# Refining a minibinder against a YlxR family protein

An arginine flanked by glycines stands out in the binding site of this target, a YlxR family protein from Eggerthellaceae. It offers a long, positively charged side chain, while its neighbors leave their backbone open to hydrogen bonds.

Target sequence: MDQTTPAKKKQRTCVACGATDTKRALLRIVRSPLGVVSFDPSGRAPGRGAYVCSAECFAAARKAGKLDRALRTKLGEQDLERIAGEMSRDTSRCVGRE

Starting minibinder, 91 residues: PISPKEEYRFWQLILRAAQSNSPEVRRQAVKLFELFEREMSDKDLKEFLQDQVNAYEDNERLARIANAMYDALEANPGKGAELFEEYLKQQ

Backbone model:
């Protein structure tokens, strides 16, 4: 009888380009339990997630319908604009660089 | 079909039931897993579970439950709940 092993982290893959998180950091987009789609910088926010390499991959995945499918929801233009803004603040900003 | 809102609520119920010391309550987790299998494609359910395993990086117990469900679907597509029930009996 095999011993219980710790759960192994599953490899993350960008829904736009297929790049894996072994080669680059991926950004998690999450649909919350209340149905709100947002950028999740922690990677632990509750909900259904999908991953992208960058804001460019986010836009490409949305345009191809891949984000909607992965999150089981429809993203409107307001969602795209808001989430792109959230990603810009987190990935391109310096909040006092502690 | 399970709505996106209900999807996560049922997921939370699975996690709570699977962690119970009561075999009867753990069987509820199996029934809810069967519901997921009826309402989602195998591919969609695996993707959801894969994300949950990764999201529970700081909670090994929850990650193990999610991974057991994922592995059960890998081994027995469309009927993963049967293998998950065996997993829970070993807990």

That arginine, R48, lay among other basic target residues, including R28, R31 and R72, facing binder helices 1 and 3. In each round, a script changed the current lead, meaning the best design so far. All structures and outcomes here were computed from models of the interface, and none was measured.

## Round 1: E7D and D51M

Binder E7, in helix 1, formed salt bridges with target R31, R48 and R72. Binder D51, in helix 3, paired with target R28 and hydrogen-bonded to Y51 and the G49 backbone.

The calculation strongly disfavored the double change. No reliable binding pose emerged, perhaps because aspartate shortened one acid's reach while methionine removed the other's charge.

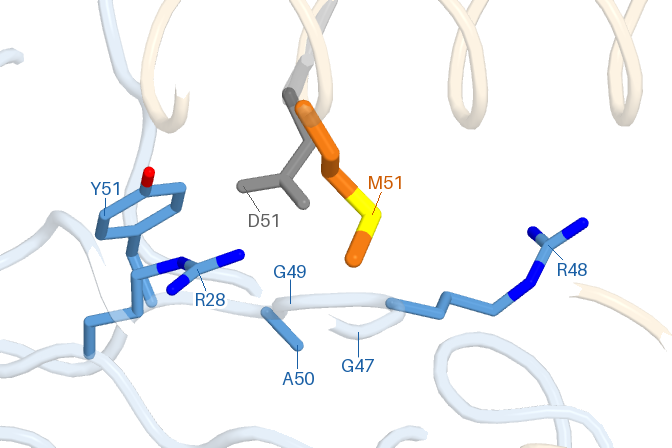
D51M overlaid on the earlier pose near target R28, G49 and Y51, with the old side chain gray, the new one orange and target residues blue. In every panel, a dashed line is a polar contact in that particular model; the description keeps to bonds found in a majority of the models.

## Round 2: E7D

Binder E7, the partner of target R31, R48 and R72, was now shortened on its own.

By the model, this variant was far less likely to bind, and its placement was uncertain. Aspartate keeps the charge but is one methylene shorter, which suggests that reach mattered here.

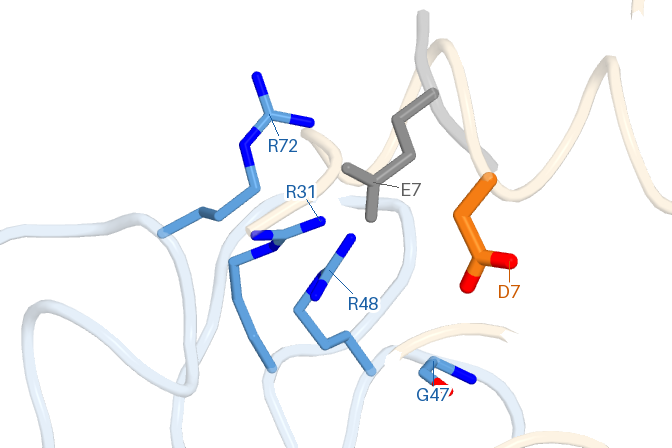
E7D overlaid on the earlier pose beside target R31, R48 and R72.

## Round 3: F48E

Binder F48, in helix 3, rested against target R48 before becoming glutamate.

The variant came out far behind in the prediction, without a dependable pose. An acid might seem a natural partner for arginine, but an aromatic ring offers broad packing and possible cation–π attraction, which probably suited this spot better.

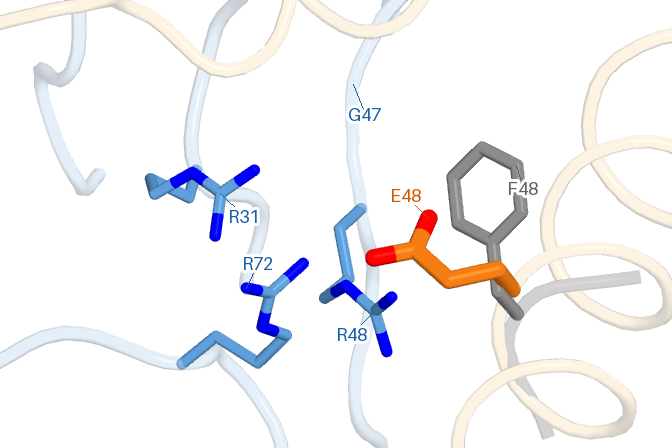
F48E placed on the earlier pose near target R31, R48 and R72.

## Round 4: F48D and D51T

These changes replaced the binder's ring against target R48 and its acid facing target R28, G49 and Y51.

The pair was heavily disfavored by the calculation, which found no convincing arrangement. Aspartate presumably could not replace the ring's packing, nor threonine the salt bridge, though their separate costs were unknown.

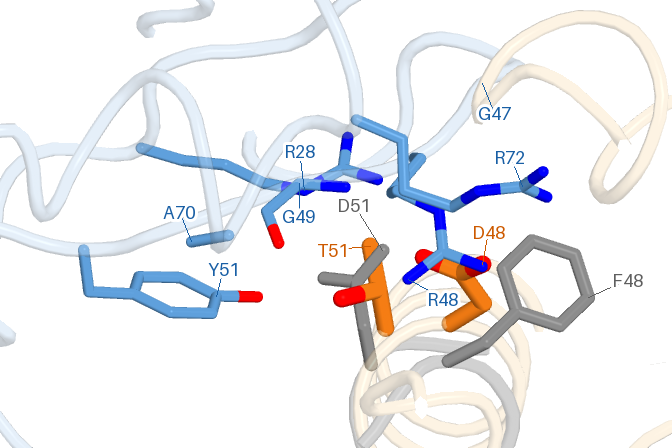
F48D and D51T overlaid on the earlier pose with target R28, R48, G49 and Y51.

## Round 5: D58G

Binder D58, in the loop after helix 3, lay against target R44 and formed a salt bridge with it. Glycine removed the side chain.

The variant came out ahead in the prediction and became the current lead. G58 made no lasting target contact, so contacts alone did not explain the gain. Glycine may have let the loop adopt a more comfortable turn.

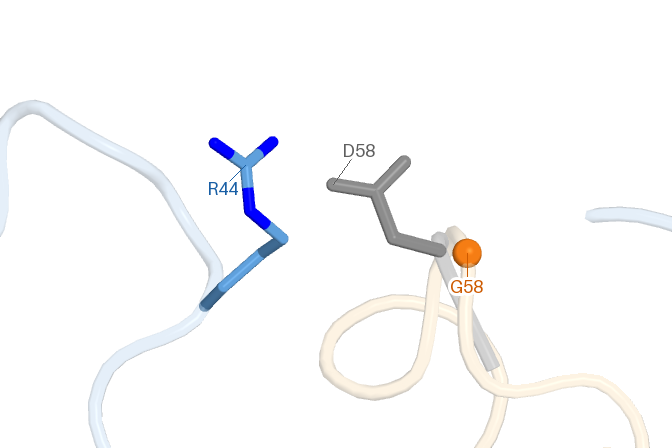
D58G beside target R44.

## Round 6: P4Q

Binder P4, early in helix 1, hydrogen-bonded through its backbone to target R31.

With glutamine there, the model judged binding much less likely. Q4 leaned against target R31 and bonded to the R72 backbone, but the original hydrogen bond was gone. Proline's rigidity may have positioned this end of the helix.

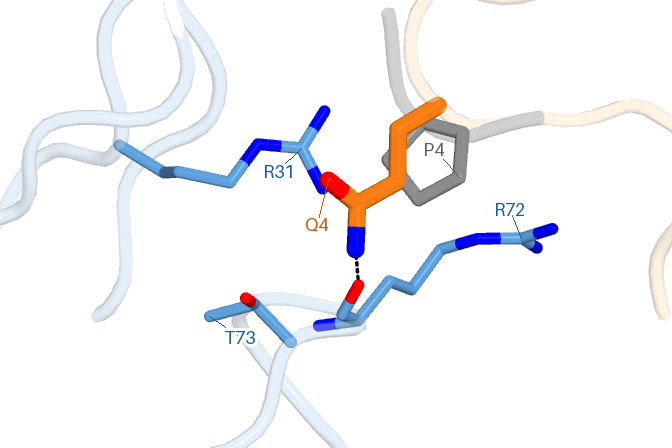
P4Q with target R31, R72 and T73.

## Round 7: E7D

Aspartate was tried in the lead carrying G58, where binder E7 bridged to target R31, R48 and R72 and also pressed against R72.

It fell far behind in the prediction, with no trustworthy pose. The altered loop apparently did nothing to relax the need for a longer acid.

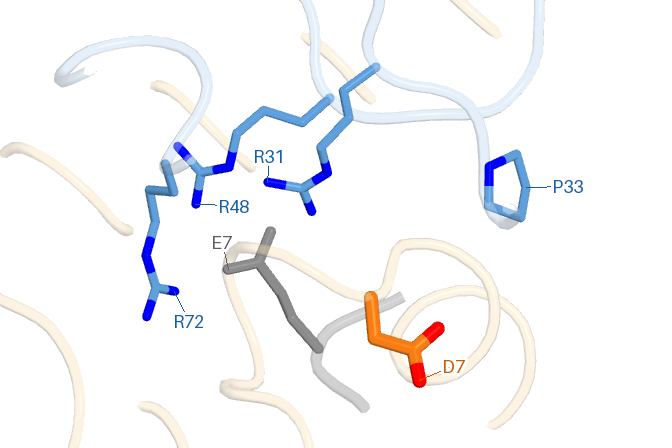
E7D superimposed on the earlier pose near target R31, P33, R48 and R72.

## Round 8: K43E

This change reversed the charge of binder K43 in helix 3. It had sat near target R69 in the starting design but had no consistent partner in the current lead.

The calculation disfavored the reversal. E43 found no partner either, and binder E7 lost its salt bridge to target R72. That indirect loss may explain why extra negative charge did not help against a basic target.

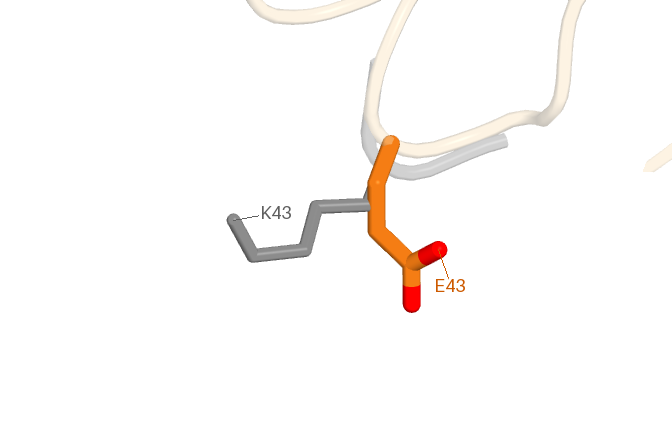
K43E, with no target residue close enough to be drawn.

## Round 9: M40G

Binder M40, in the loop before helix 3, only grazed target R48. Glycine stripped away its side chain.

The model rated the variant far less likely to bind and could not place it reliably. So faint a contact hardly explains this; methionine may instead have supported the binder's own fold.

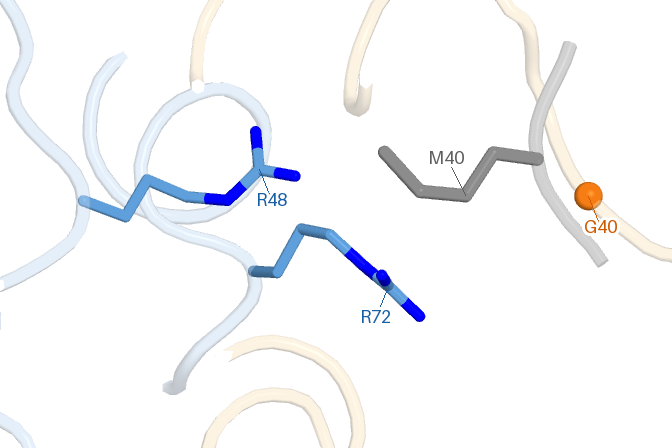
M40G overlaid on the earlier pose near target R48 and R72.

## Round 10: M40D and N54Q

Binder M40, brushing target R48, became an acid. Binder N54 in helix 3, which bonded to the target's K10 backbone and nestled against K10 and R12, was lengthened.

Together they were strongly disfavored by the calculation, leaving no credible pose. Losing methionine could have sufficed, as round 9 suggested, although glutamine may also have overshot the backbone partner.

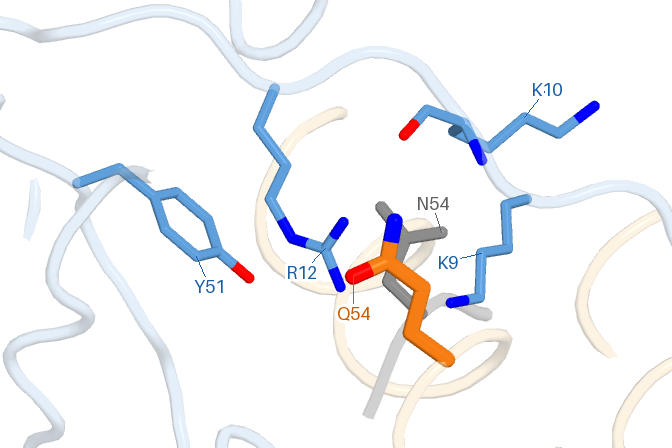
N54Q placed on the earlier pose with target K9, K10, R12 and Y51.

## Round 11: D42P

Binder D42, at the beginning of helix 3, had no regular contact with the target and was replaced by proline.

By the model, this design was more likely to bind, so P42 joined G58 in the current lead. Proline added no target contact. It often fits a helix's first turn, and may have steadied the helix bearing binder F48, D51 and N54.

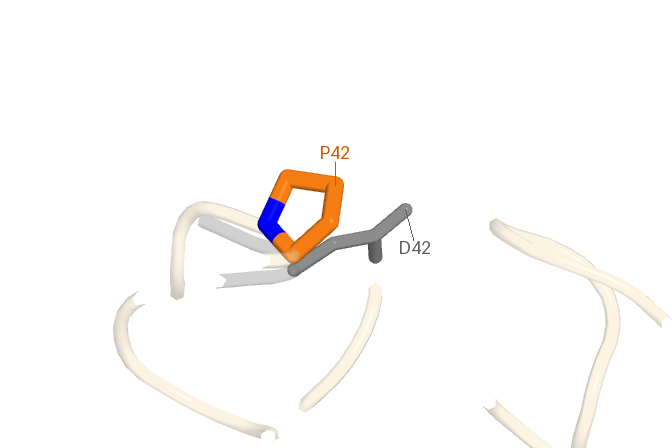
D42P, with no target residue near enough to appear.

## Round 12: R64Q and L73F

Both changes lay in binder helix 4. R64 skimmed the target's Q3 to A7 stretch, while binder L73 had no persistent target contact.

The calculation favored the pair, and both were carried forward. Neither new residue engaged the target steadily, and contacts from binder E57 to target K9 and binder N67 to target A7 disappeared. The contacts left the gain unexplained. Less positive charge or better internal packing might have helped, but neither change was tested alone.

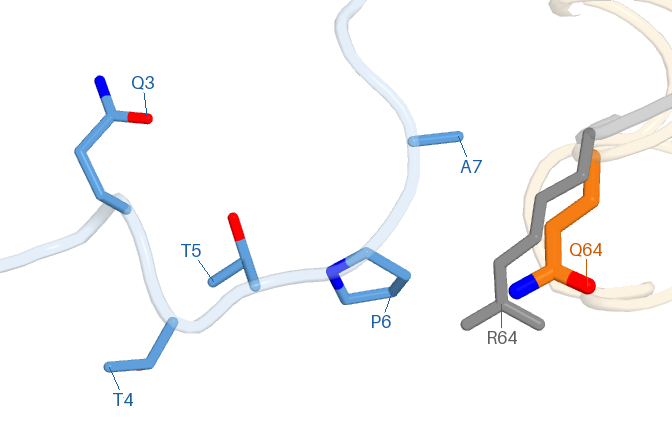
R64Q beside target Q3, T4, T5, P6 and A7.

## Round 13: Q50W and Q52S

In binder helix 3, Q50 lightly touched target Q11, and binder Q52 hydrogen-bonded to the target's G47 backbone.

This combination finished far behind in the prediction, with its binding mode unresolved. Serine was possibly too short for the hydrogen bond, or tryptophan too bulky for its surroundings.

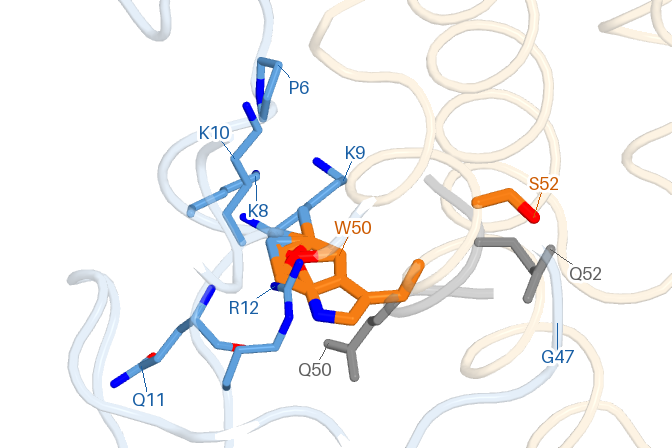
Q50W and Q52S with target K10, Q11, R12 and G47.

## Round 14: A55G

Binder A55, in helix 3, made glancing contact with target R28, G43 and R44. Glycine removed its methyl group.

Binding became much less likely, according to the model. G55 still grazed target G43 and R44 but no longer R28, while binder E57 gained a salt bridge to target R44. Glycine may have loosened the helix and left a small gap.

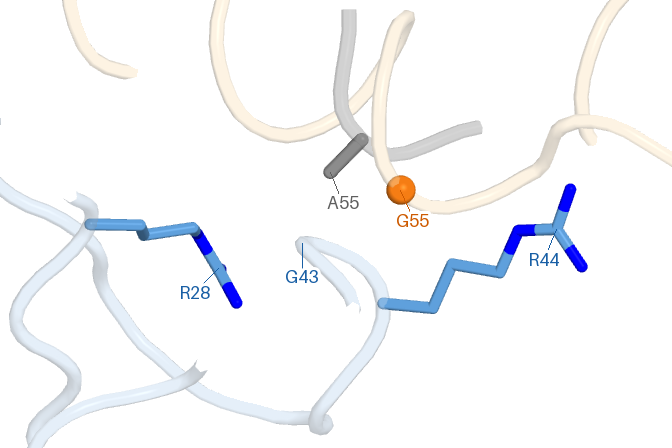
A55G near target R28, G43 and R44.

## Round 15: Y8E and K46D

Binder Y8, in helix 1, lay across target P33, P46 and G47 and bonded to the G47 backbone. Binder K46, in helix 3, had no stable target partner.

The calculation strongly disfavored making both acidic and yielded no reliable pose. Prolines offer good packing surfaces for aromatic rings, so losing tyrosine was a plausible cause, though K46D could have contributed.

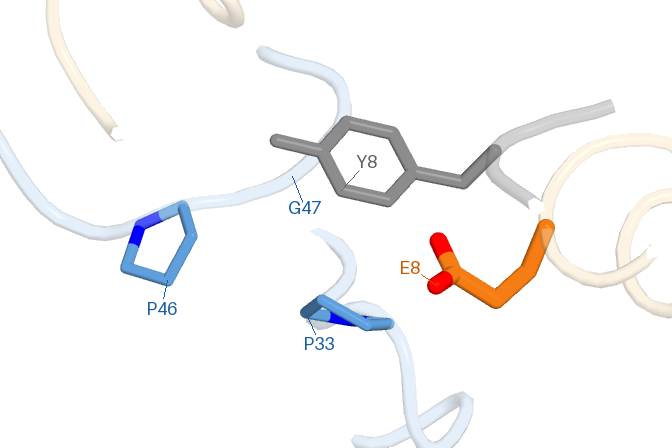
Y8E with target P33, P46 and G47.

## Round 16: A55V

Binder A55, in light contact with target R28, G43 and R44, was enlarged to valine.

The variant came out behind in the prediction. V55 kept those faint contacts, while binder D44 shifted its salt bridge from target R48 to R72 and bonded through its own backbone to R48. The branched side chain may have nudged the helix. Both valine and glycine generally suit helices less well than alanine.

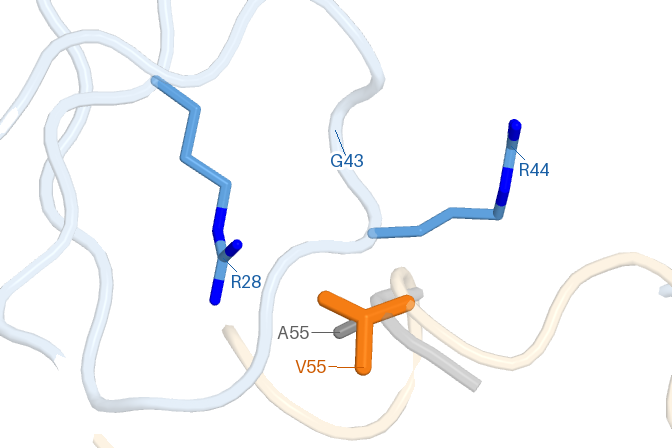
A55V beside target R28, G43 and R44.

## Round 17: D71F

Binder D71, in helix 4, had paired with target K10 in the starting design but held no steady contact in the current lead.

With phenylalanine there, the model found binding far less likely and settled on no clear pose. The lead's contacts did not explain this. The acid may have supplied longer-range attraction to the basic target.

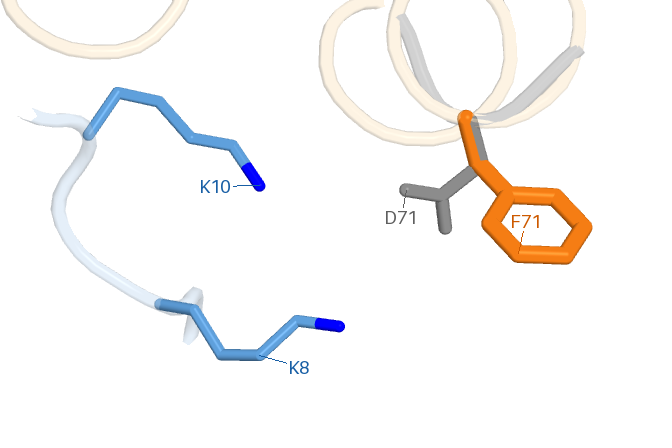
D71F overlaid on the earlier pose near target K8 and K10.

## Round 18: E7D

Binder E7 was shortened in the updated lead, where it formed salt bridges with target R31, R48 and R72 and lay against R48.

The change was heavily disfavored by the calculation, and no dependable complex formed. The same result across different leads strengthened the inference that glutamate's length was needed.

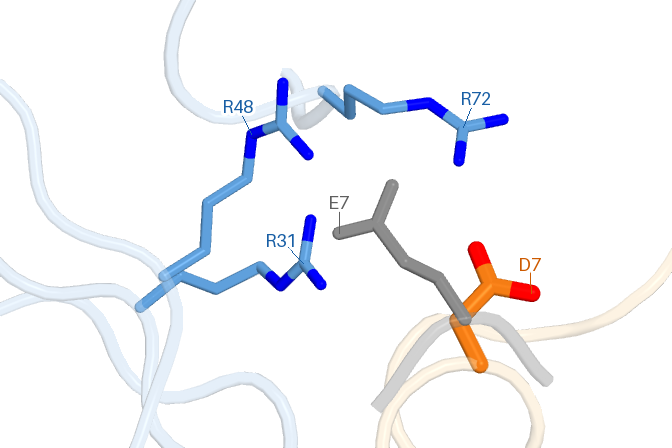
E7D placed on the earlier pose among target R31, R48 and R72.

## Round 19: P4E

Glutamate replaced binder P4, which bonded through its backbone to target R31 and now also rested on R72.

The variant trailed far behind in the prediction and lacked a convincing pose. As with glutamine, losing proline's constraint probably cost more than a polar side chain could recover from nearby arginines.

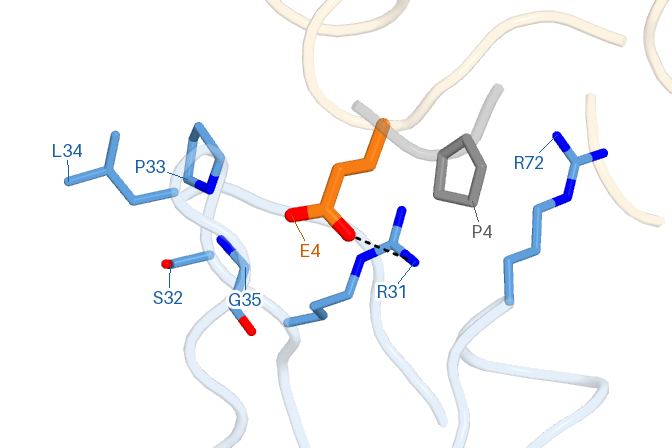
P4E superimposed on the earlier pose near target R31, P33 and R72.

## The resulting design

The best design came from round 12 and carried D42P, D58G, R64Q and L73F. It came out far ahead of the starting design in the prediction, with a confidently modelled interface.

Final sequence: PISPKEEYRFWQLILRAAQSNSPEVRRQAVKLFELFEREMSPKDLKEFLQDQVNAYEGNERLAQIANAMYDAFEANPGKGAELFEEYLKQQ

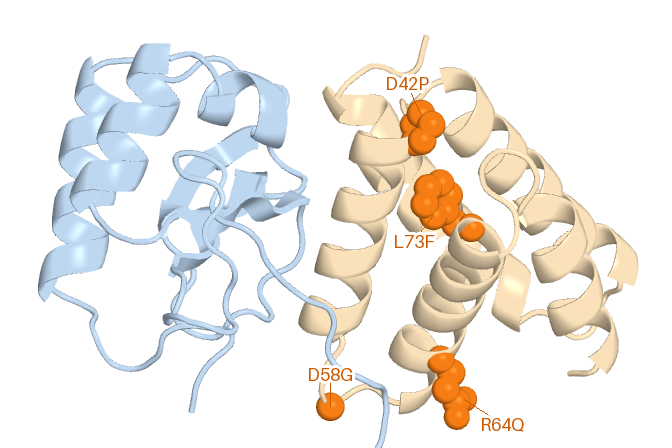
The whole final complex, with the target pale blue, the binder pale orange and side chains that differ from the start as orange spheres.

## What this target wants from a binder

The predictions favored a precisely placed acid and a ring around target R48: glutamate at binder position 7, also reaching target R31 and R72, and phenylalanine at binder position 48. They also preferred the binder's rigid P4, hydrophobic M40 and small A55 to the alternatives tried.

The modelled interface further used aromatic binder Y8 against the target's prolines, acidic binder D51 against target R28 and Y51, and the amides of binder Q52 and N54 against target backbone. These were changed only in pairs, so their individual importance remained an inference. Binder I2, D44 and V53 contacted target R72, R48 and K10, respectively, and were never varied.

The favored changes left this core intact and placed residues outside steady contact with the target, possibly improving the binder's own shape. The predictions argued against shortening binder E7, trading interface rings for acids, putting phenylalanine in place of binder D71, or adding negative charge merely because the target is basic.